The target is methylated-DNA--[protein]-cysteine S-methyltransferase from Halobacteria.

Target sequence: MDEPFTVPTPGGTLTLDATWVAATPGEVREQAAEYDSGERTTFDVGVRYPDSFTGEVMRAMAAIPYGETRTYGDLADRLGTSPVAVGGACGRNPVPLVVPCHRVVGADGLRGFSGDGGVDQKRALLAHEGALPDAAESADGRDGTTRQLTLPDVE

Starting minibinder: PSEEELLAFAQENSDEFYHFAFQRLFPKVGKSKANAIVNRFAAQIDAGGGLSEESLYYIEQFYREKVLQ

Predicted starting complex, target first:
Amino acid sequence: MDEPFTVPTPGGTLTLDATWVAATPGEVREQAAEYDSGERTTFDVGVRYPDSFTGEVMRAMAAIPYGETRTYGDLADRLGTSPVAVGGACGRNPVPLVVPCHRVVGADGLRGFSGDGGVDQKRALLAHEGALPDAAESADGRDGTTRQLTLPDVE
Amino acid sequence: PSEEELLAFAQENSDEFYHFAFQRLFPKVGKSKANAIVNRFAAQIDAGGGLSEESLYYIEQFYREKVLQ
């Protein structure tokens, strides 16, 4: 991460890379505070998508509405790839929250989260949005919460 | 490249590698088996070693396409 900055969220701070947003850290932080307070459900922040598979997955994640979730399998089917490839790309997301990787979950659990607070932070974000599915409330049963930072171990 | 160098390359480019492997496996074995095989590749890469011959084959092909092309 080349230009890190932090924003507040319901589950704690998140670190983003300013390289990949077309807005200042101050502007993103202000919108994050509005999201945290419940006043904002979408971010008015331009995203610079990598010209890569990660970028393709980020675009698909960006299309998931506030309060909704998709599975790694759902995105994998749409993108013609494997769920573990999607999970790897989700873990490489340089701008969590703005590109909502927290809205991508496993069929039987949250799996992981690239944010500093891990799965607990992901759960807090989903709860904040009213998007916490019953199956996703179950921990995925793995030691550690770093699978979305590297890979989901599903499908 | 050595096995150690191939592993490091796959770790650094893991999501692209899994996508690459899936696209090559899917026409041969179908979706379910391709996913299972790619999941095994991911487990080996996460563990930082113990790469099967099949993993090394696909990582080497990925390396050739991305680095030597």

None of these binders has been made or tested, so every structure and binding effect here is a prediction.

The first variant puts alanine in place of the binder's Glu16 and methionine in place of Lys31, and the modelled interaction gets weaker. Glu16, on the second helix, only brushes the target's Ser52 and Phe53, and alanine still grazes Phe53. Lys31, on the third helix, forms a salt bridge with the target's Asp77, which uncharged methionine cannot replace. That loss is a plausible cause, though the edits come together. The starting design remains the parent sequence, the one each variant is built from and compared with.

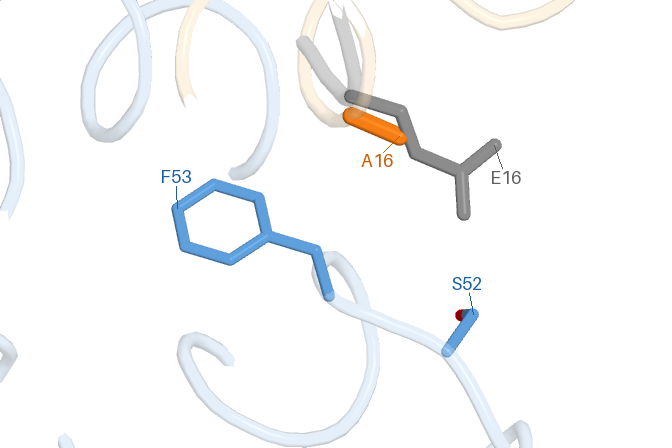
Alanine in place of Glu16 beside Ser52 and Phe53, with the old side chain gray, the new one orange and the target's residues blue. These views use one predicted model apiece and draw its polar contacts as dashes; some don't hold up in repeat predictions, and the text doesn't count them.

With tryptophan in place of Glu16 and isoleucine in place of Ala42, the modelled interaction becomes much weaker. The original residues sit at the fringe of the interface, with Ala42 just reaching the target's Val84. Both replacements are bulkier and may crowd the site, but the variant has no reliable predicted placement in which to check this.

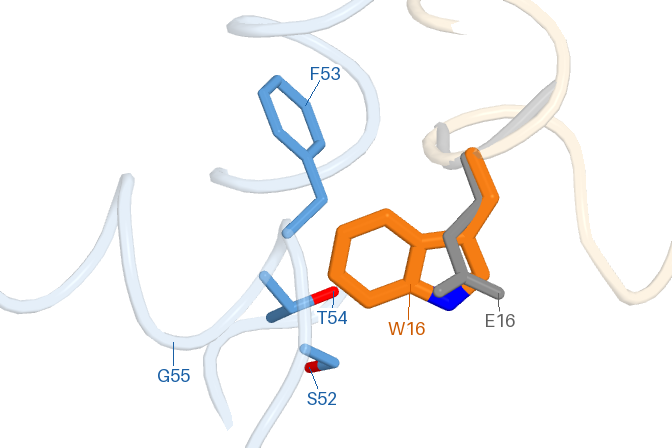
Tryptophan in place of Glu16, with the variant laid onto the earlier design's pose, near the target's Ser52, Phe53, Thr54 and Gly55.

Isoleucine in place of Tyr18 weakens the modelled interaction sharply. The tyrosine, on the second helix, lies against the target's Val84 and Ala85, while the shorter, branched isoleucine reaches only Ala85. The binder's Gln11 and Ser14 also lose their hydrogen bonds to the target's Arg92, and its Asp15 leaves Phe53, gaining contact with Ala85 and a hydrogen bond to the Ala89 backbone. The ring may help set how the whole helix sits.

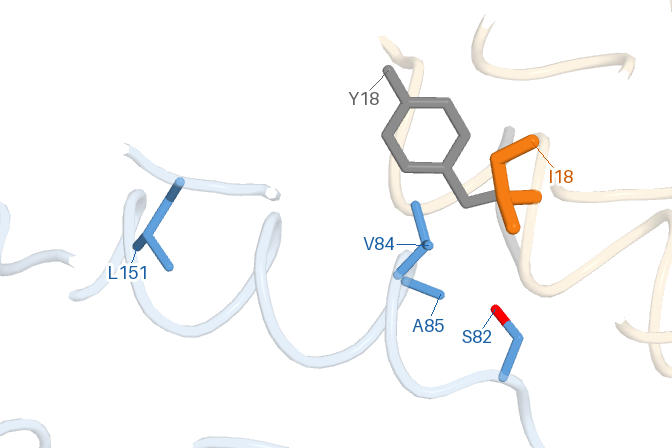
Isoleucine in place of Tyr18, with the target's Ser82, Val84, Ala85 and Leu151.

Next come glutamine in place of Glu12 and histidine in place of Ala36, and the modelled interaction is weaker. Glu12, on the first helix, hydrogen-bonds through its backbone to the target's Arg92, whereas glutamine only skims that residue. Position 36 has no lasting contact with the target in either form. Removing a negative charge near an arginine could matter, but the two edits cannot be separated.

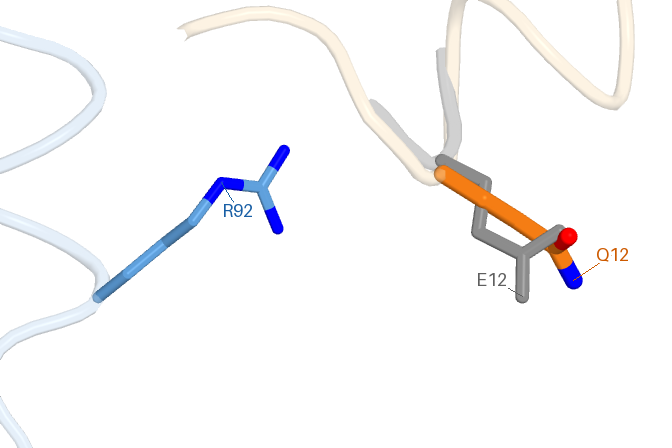
Glutamine in place of Glu12, next to the target's Arg92.

Phenylalanine in place of Asp15, together with histidine in place of Phe22, gives a far weaker modelled interaction. Asp15 nestles against the target's Phe53, Gly88 and Ala89, hydrogen-bonds to Thr54 and forms a salt bridge with Arg92. Phenylalanine keeps the close packing and extends it to Ala85 and Arg92, but can make neither polar link, and the binder's Gln11 and Ser14 let go of Arg92 too. Further along the helix, Phe22 covers the target's Gly80, Thr81 and Ser82, and the smaller histidine misses Gly80. Either edit could be costly.

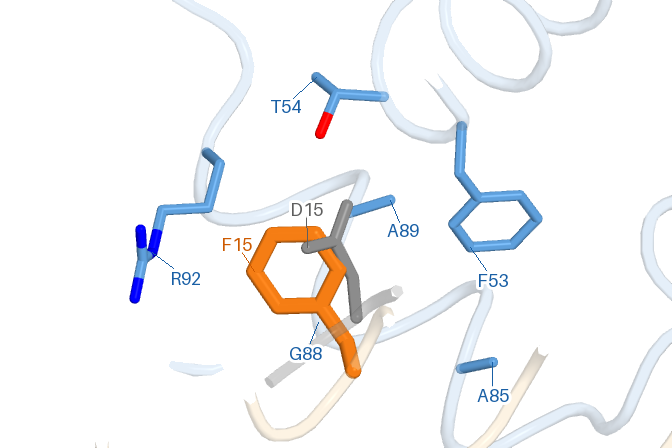
Phenylalanine in place of Asp15, among the target's Phe53, Thr54, Ala85, Gly88, Ala89 and Arg92.

When isoleucine goes in place of Phe22 as the only edit, the modelled interaction again gets much weaker. Like histidine, it touches the target's Thr81 and Ser82 but falls short of Gly80. Glycine leaves its backbone exposed, and a broad, flat ring probably covers that stretch of loop better than a branched chain does.

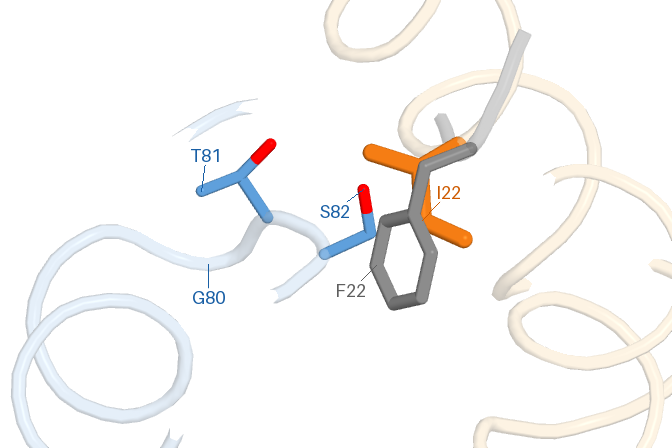
Isoleucine in place of Phe22, by the target's Gly80, Thr81 and Ser82.

The modelled interaction weakens with phenylalanine in place of Ala42. The alanine, on the third helix, hardly reaches the target's Val84, while the ring rests firmly against it. Added hydrophobic contact would ordinarily seem helpful, so the contacts do not explain this result.

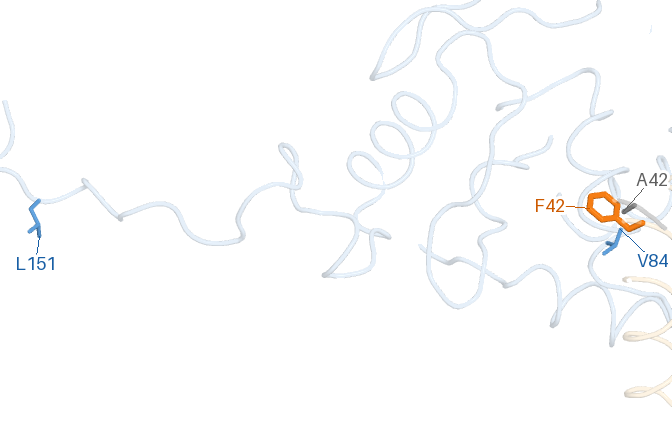
Phenylalanine in place of Ala42, with the target's Val84 and Leu151.

Threonine in place of Asn39 and proline in place of Gly50 make the modelled interaction stronger. Asn39, on the third helix, lightly touches the target's Val84 and Val154, and threonine keeps only the touch on Val84. Position 50 lies in a binder loop and stays clear of the target. Proline might stiffen that loop, but the contacts offer no clear explanation, and neither edit can take the credit alone. Both are carried forward in the new parent sequence.

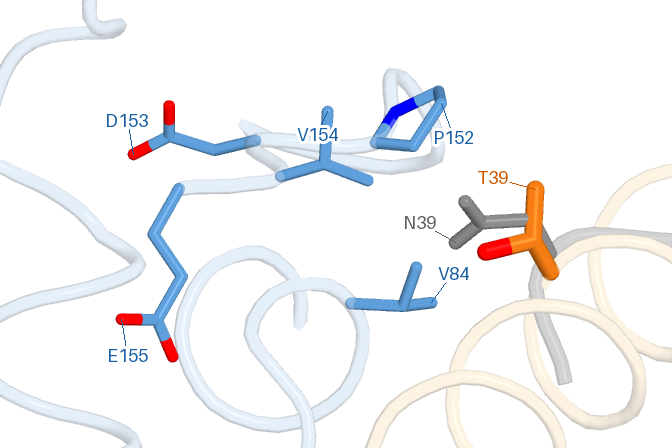
Threonine in place of Asn39, with the target's Val84, Pro152, Asp153, Val154 and Glu155.

Leucine in place of Tyr18 leaves the modelled interaction weaker than that of the updated parent sequence. It still meets the target's Val84 and Ala85, but the binder's Glu12 loses its backbone hydrogen bond to Arg92. Touching the same residues seems insufficient, perhaps because the ring's shape also keeps the neighbouring polar groups aligned.

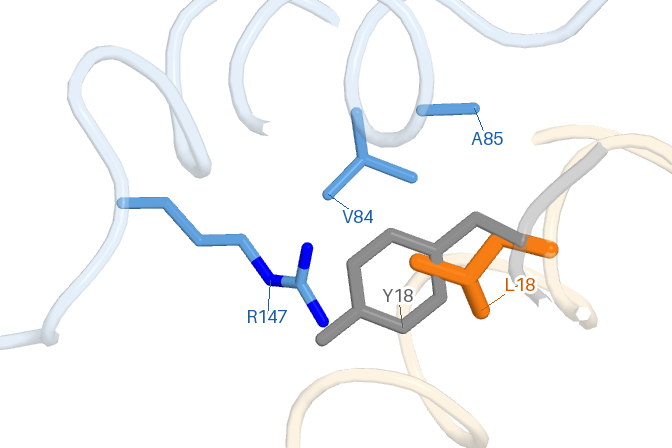
Leucine in place of Tyr18, with the target's Val84, Ala85 and Arg147.

A variant with leucine in place of Glu16 also has a weaker modelled interaction. Leucine settles against the target's Phe53, which the glutamate only brushed, so lost packing is not the explanation. Every replacement tried here removes a negative charge, which may matter at this edge of the site, although only leucine is tried alone.

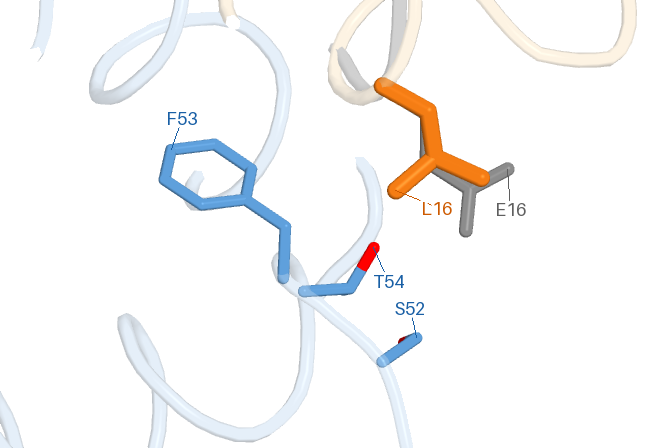
Leucine in place of Glu16, near the target's Ser52, Phe53 and Thr54.

With serine in place of Glu12 and asparagine in place of Asp15, the modelled interaction weakens greatly. Asparagine preserves the hydrogen bond to the target's Thr54 and the fit against Gly88 and Ala89, but it loses Phe53 and offers Arg92 a neutral hydrogen bond instead of a salt bridge. The backbone hydrogen bonds from binder positions 11 and 12 to Arg92 vanish as well. Both edits remove an acid, which suggests that this region prefers negative charge.

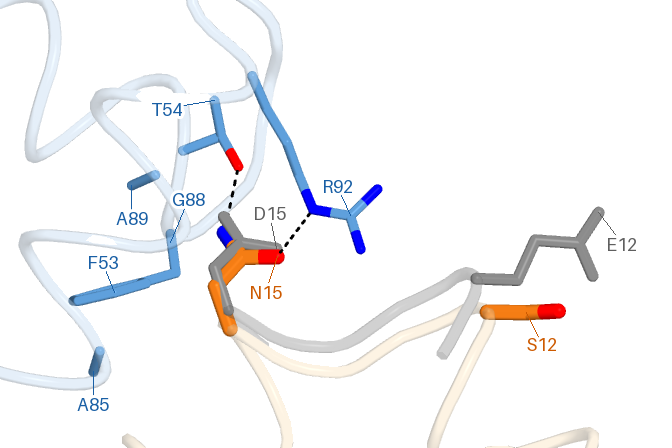
Asparagine in place of Asp15 and serine in place of Glu12, with the target's Phe53, Thr54, Ala85, Gly88, Ala89 and Arg92.

Tyrosine in place of His19 brings a far weaker modelled interaction. The histidine, on the second helix, fits against the target's Phe53 and Thr81 and hydrogen-bonds to Thr81. Tyrosine is longer, with its polar group farther out, and may be unable to do both jobs. That remains a guess, because the variant's position on the target is uncertain.

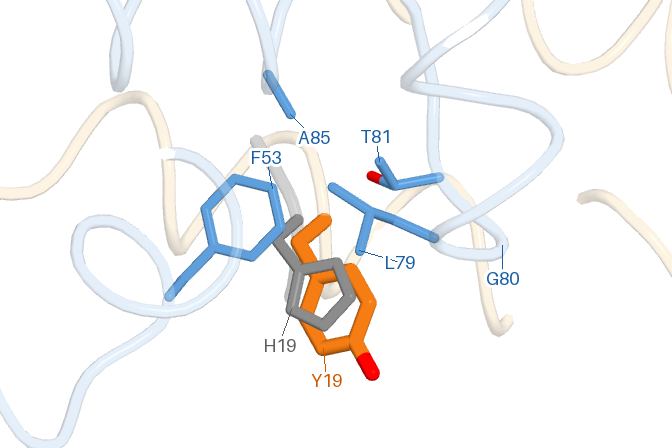
Tyrosine in place of His19, with the target's Phe53, Leu79, Gly80, Thr81 and Ala85.

Isoleucine in place of Tyr18 returns, now alongside the inherited Thr39 and Pro50, and the modelled interaction gets weaker. This time it reaches both Val84 and Ala85 on the target, and the binder's Asn35 gains a hydrogen bond to Ser82, but Gln11 again loses its bond to Arg92. Each aliphatic replacement at position 18 disturbs hydrogen bonding to that arginine, consistent with the ring helping to position the binder.

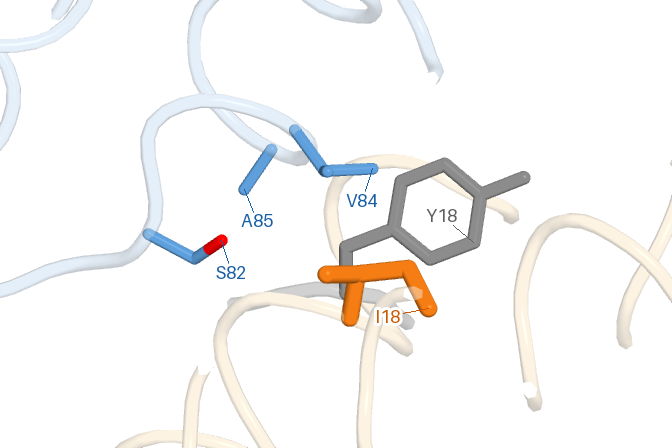
Isoleucine in place of Tyr18, beside the target's Ser82, Val84 and Ala85.

For leucine in place of Phe22, the modelled interaction is much weaker. No dependable binding arrangement emerges, so there are no new contacts to compare with the ring's coverage of the target's Gly80, Thr81 and Ser82. Taken with the isoleucine result, this suggests that hydrophobicity alone cannot stand in for phenylalanine's size and flatness.

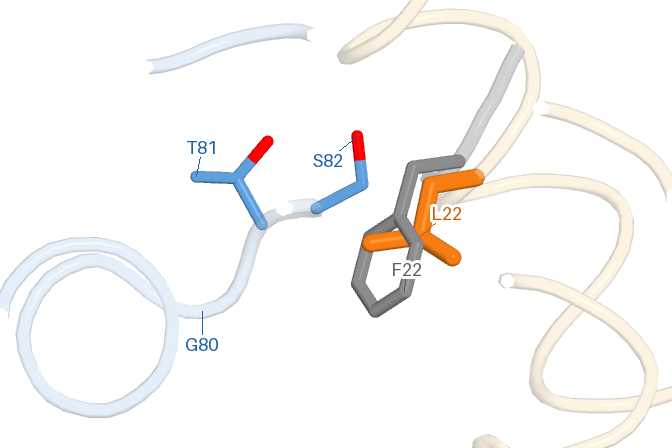
Leucine in place of Phe22, by the target's Gly80, Thr81 and Ser82.

Aspartate in place of Ser14, paired with glutamate in place of Asp15, leaves the modelled interaction essentially unchanged. At position 14, a hydrogen bond to the target's Arg92 becomes a salt bridge. Glutamate at 15 reproduces the aspartate's contacts, including the links to Thr54 and Arg92. The edits could both be neutral or could offset each other, and neither is carried forward from this variant.

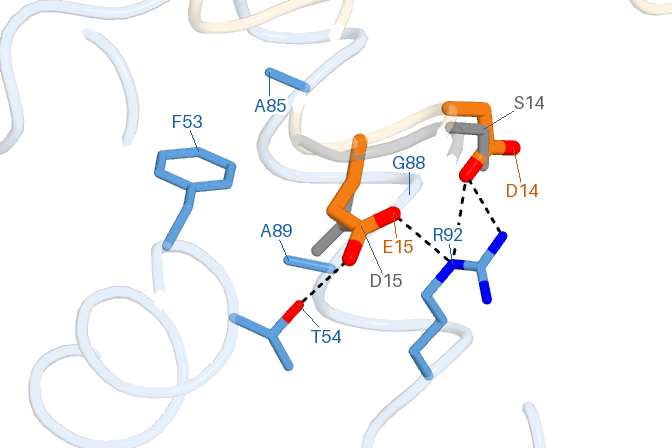
Glutamate in place of Asp15 and aspartate in place of Ser14, with the target's Phe53, Thr54, Ala85, Gly88, Ala89 and Arg92.

Asparagine in place of Glu12 and arginine in place of His19 weaken the modelled interaction severely. The parent sequence uses these positions to hydrogen-bond to the target's Arg92 and Thr81, and the variant cannot be placed with any certainty. Arginine, like tyrosine, may be too long for the histidine's spot, though the acid lost at position 12 could also contribute.

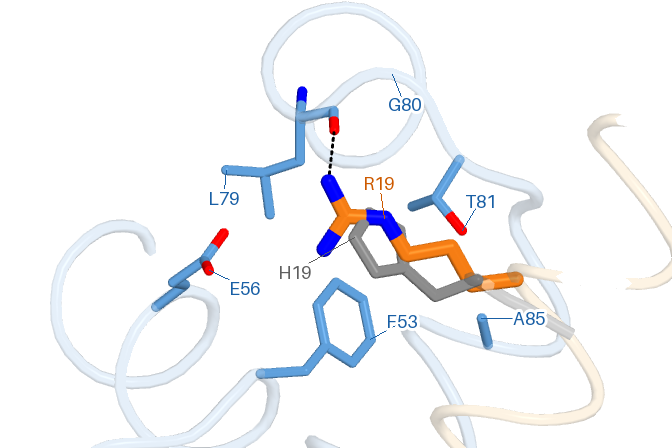
Arginine in place of His19, with the target's Phe53, Glu56, Leu79, Gly80, Thr81 and Ala85.

With aspartate in place of Ser14 on its own, the modelled interaction gets stronger. The serine's hydrogen bond to the target's Arg92 again becomes a salt bridge. The binder's Asp15 gives up some packing against the arginine but keeps its own salt bridge, so neighbouring acids now share that positive charge. The gain suggests that the longer glutamate at 15 cancelled this benefit earlier. The edit is kept.

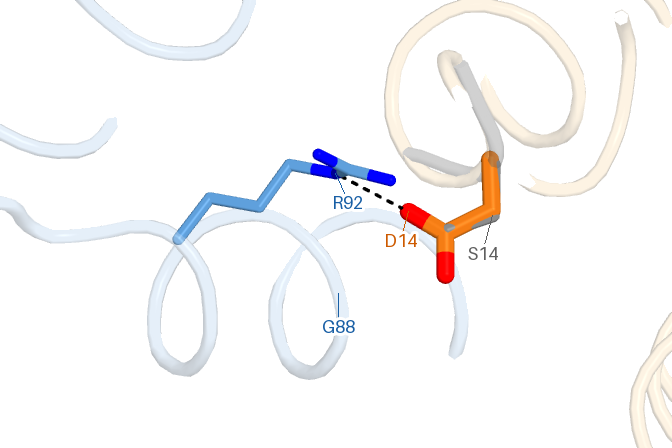
Aspartate in place of Ser14, with the target's Gly88 and Arg92.

The best design overall therefore carries Asp14, Thr39 and Pro50, and its modelled interaction is much stronger than the starting design's, with a confidently predicted interface.

Final minibinder: PSEEELLAFAQENDDEFYHFAFQRLFPKVGKSKANAIVTRFAAQIDAGGPLSEESLYYIEQFYREKVLQ

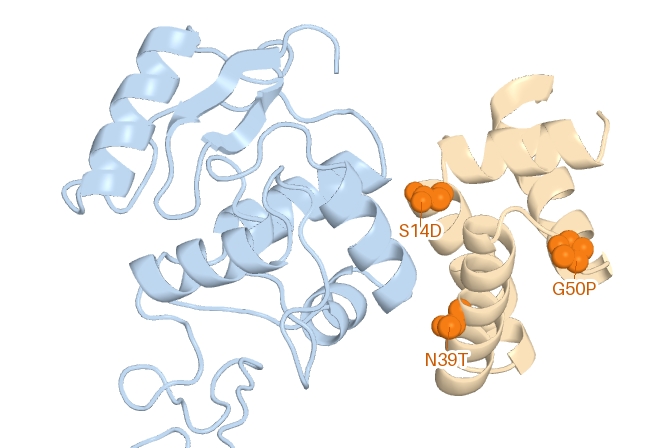
The whole final complex, with the target pale blue, the binder pale orange and the side chains that differ from the start shown as orange spheres.

Against this target, the predictions favor a binder whose second helix presents acids and then rings. Asp14 and Asp15 pair with the target's Arg92, supported by the backbones of Gln11 and Glu12, and Asp15 also hydrogen-bonds to Thr54. Tyr18 covers the target's Val84 and Ala85, compact His19 fits against Phe53 and bonds to Thr81, and Phe22 spans the loop from Gly80 to Ser82. On the third helix, Lys31 pairs with the target's Asp77, Asn35 hydrogen-bonds to Ser82 and Val38 rests on Val84. Thr39 and Pro50 are favored as a pair, for reasons the contacts leave open.

The predictions argue against removing acids near the target's Arg92, trading the binder's rings at 18 and 22 for aliphatic chains, or lengthening the side chain at 19. They also disfavor hydrophobic bulk at fringe positions 16 and 42, where extra contact comes with weaker predicted binding.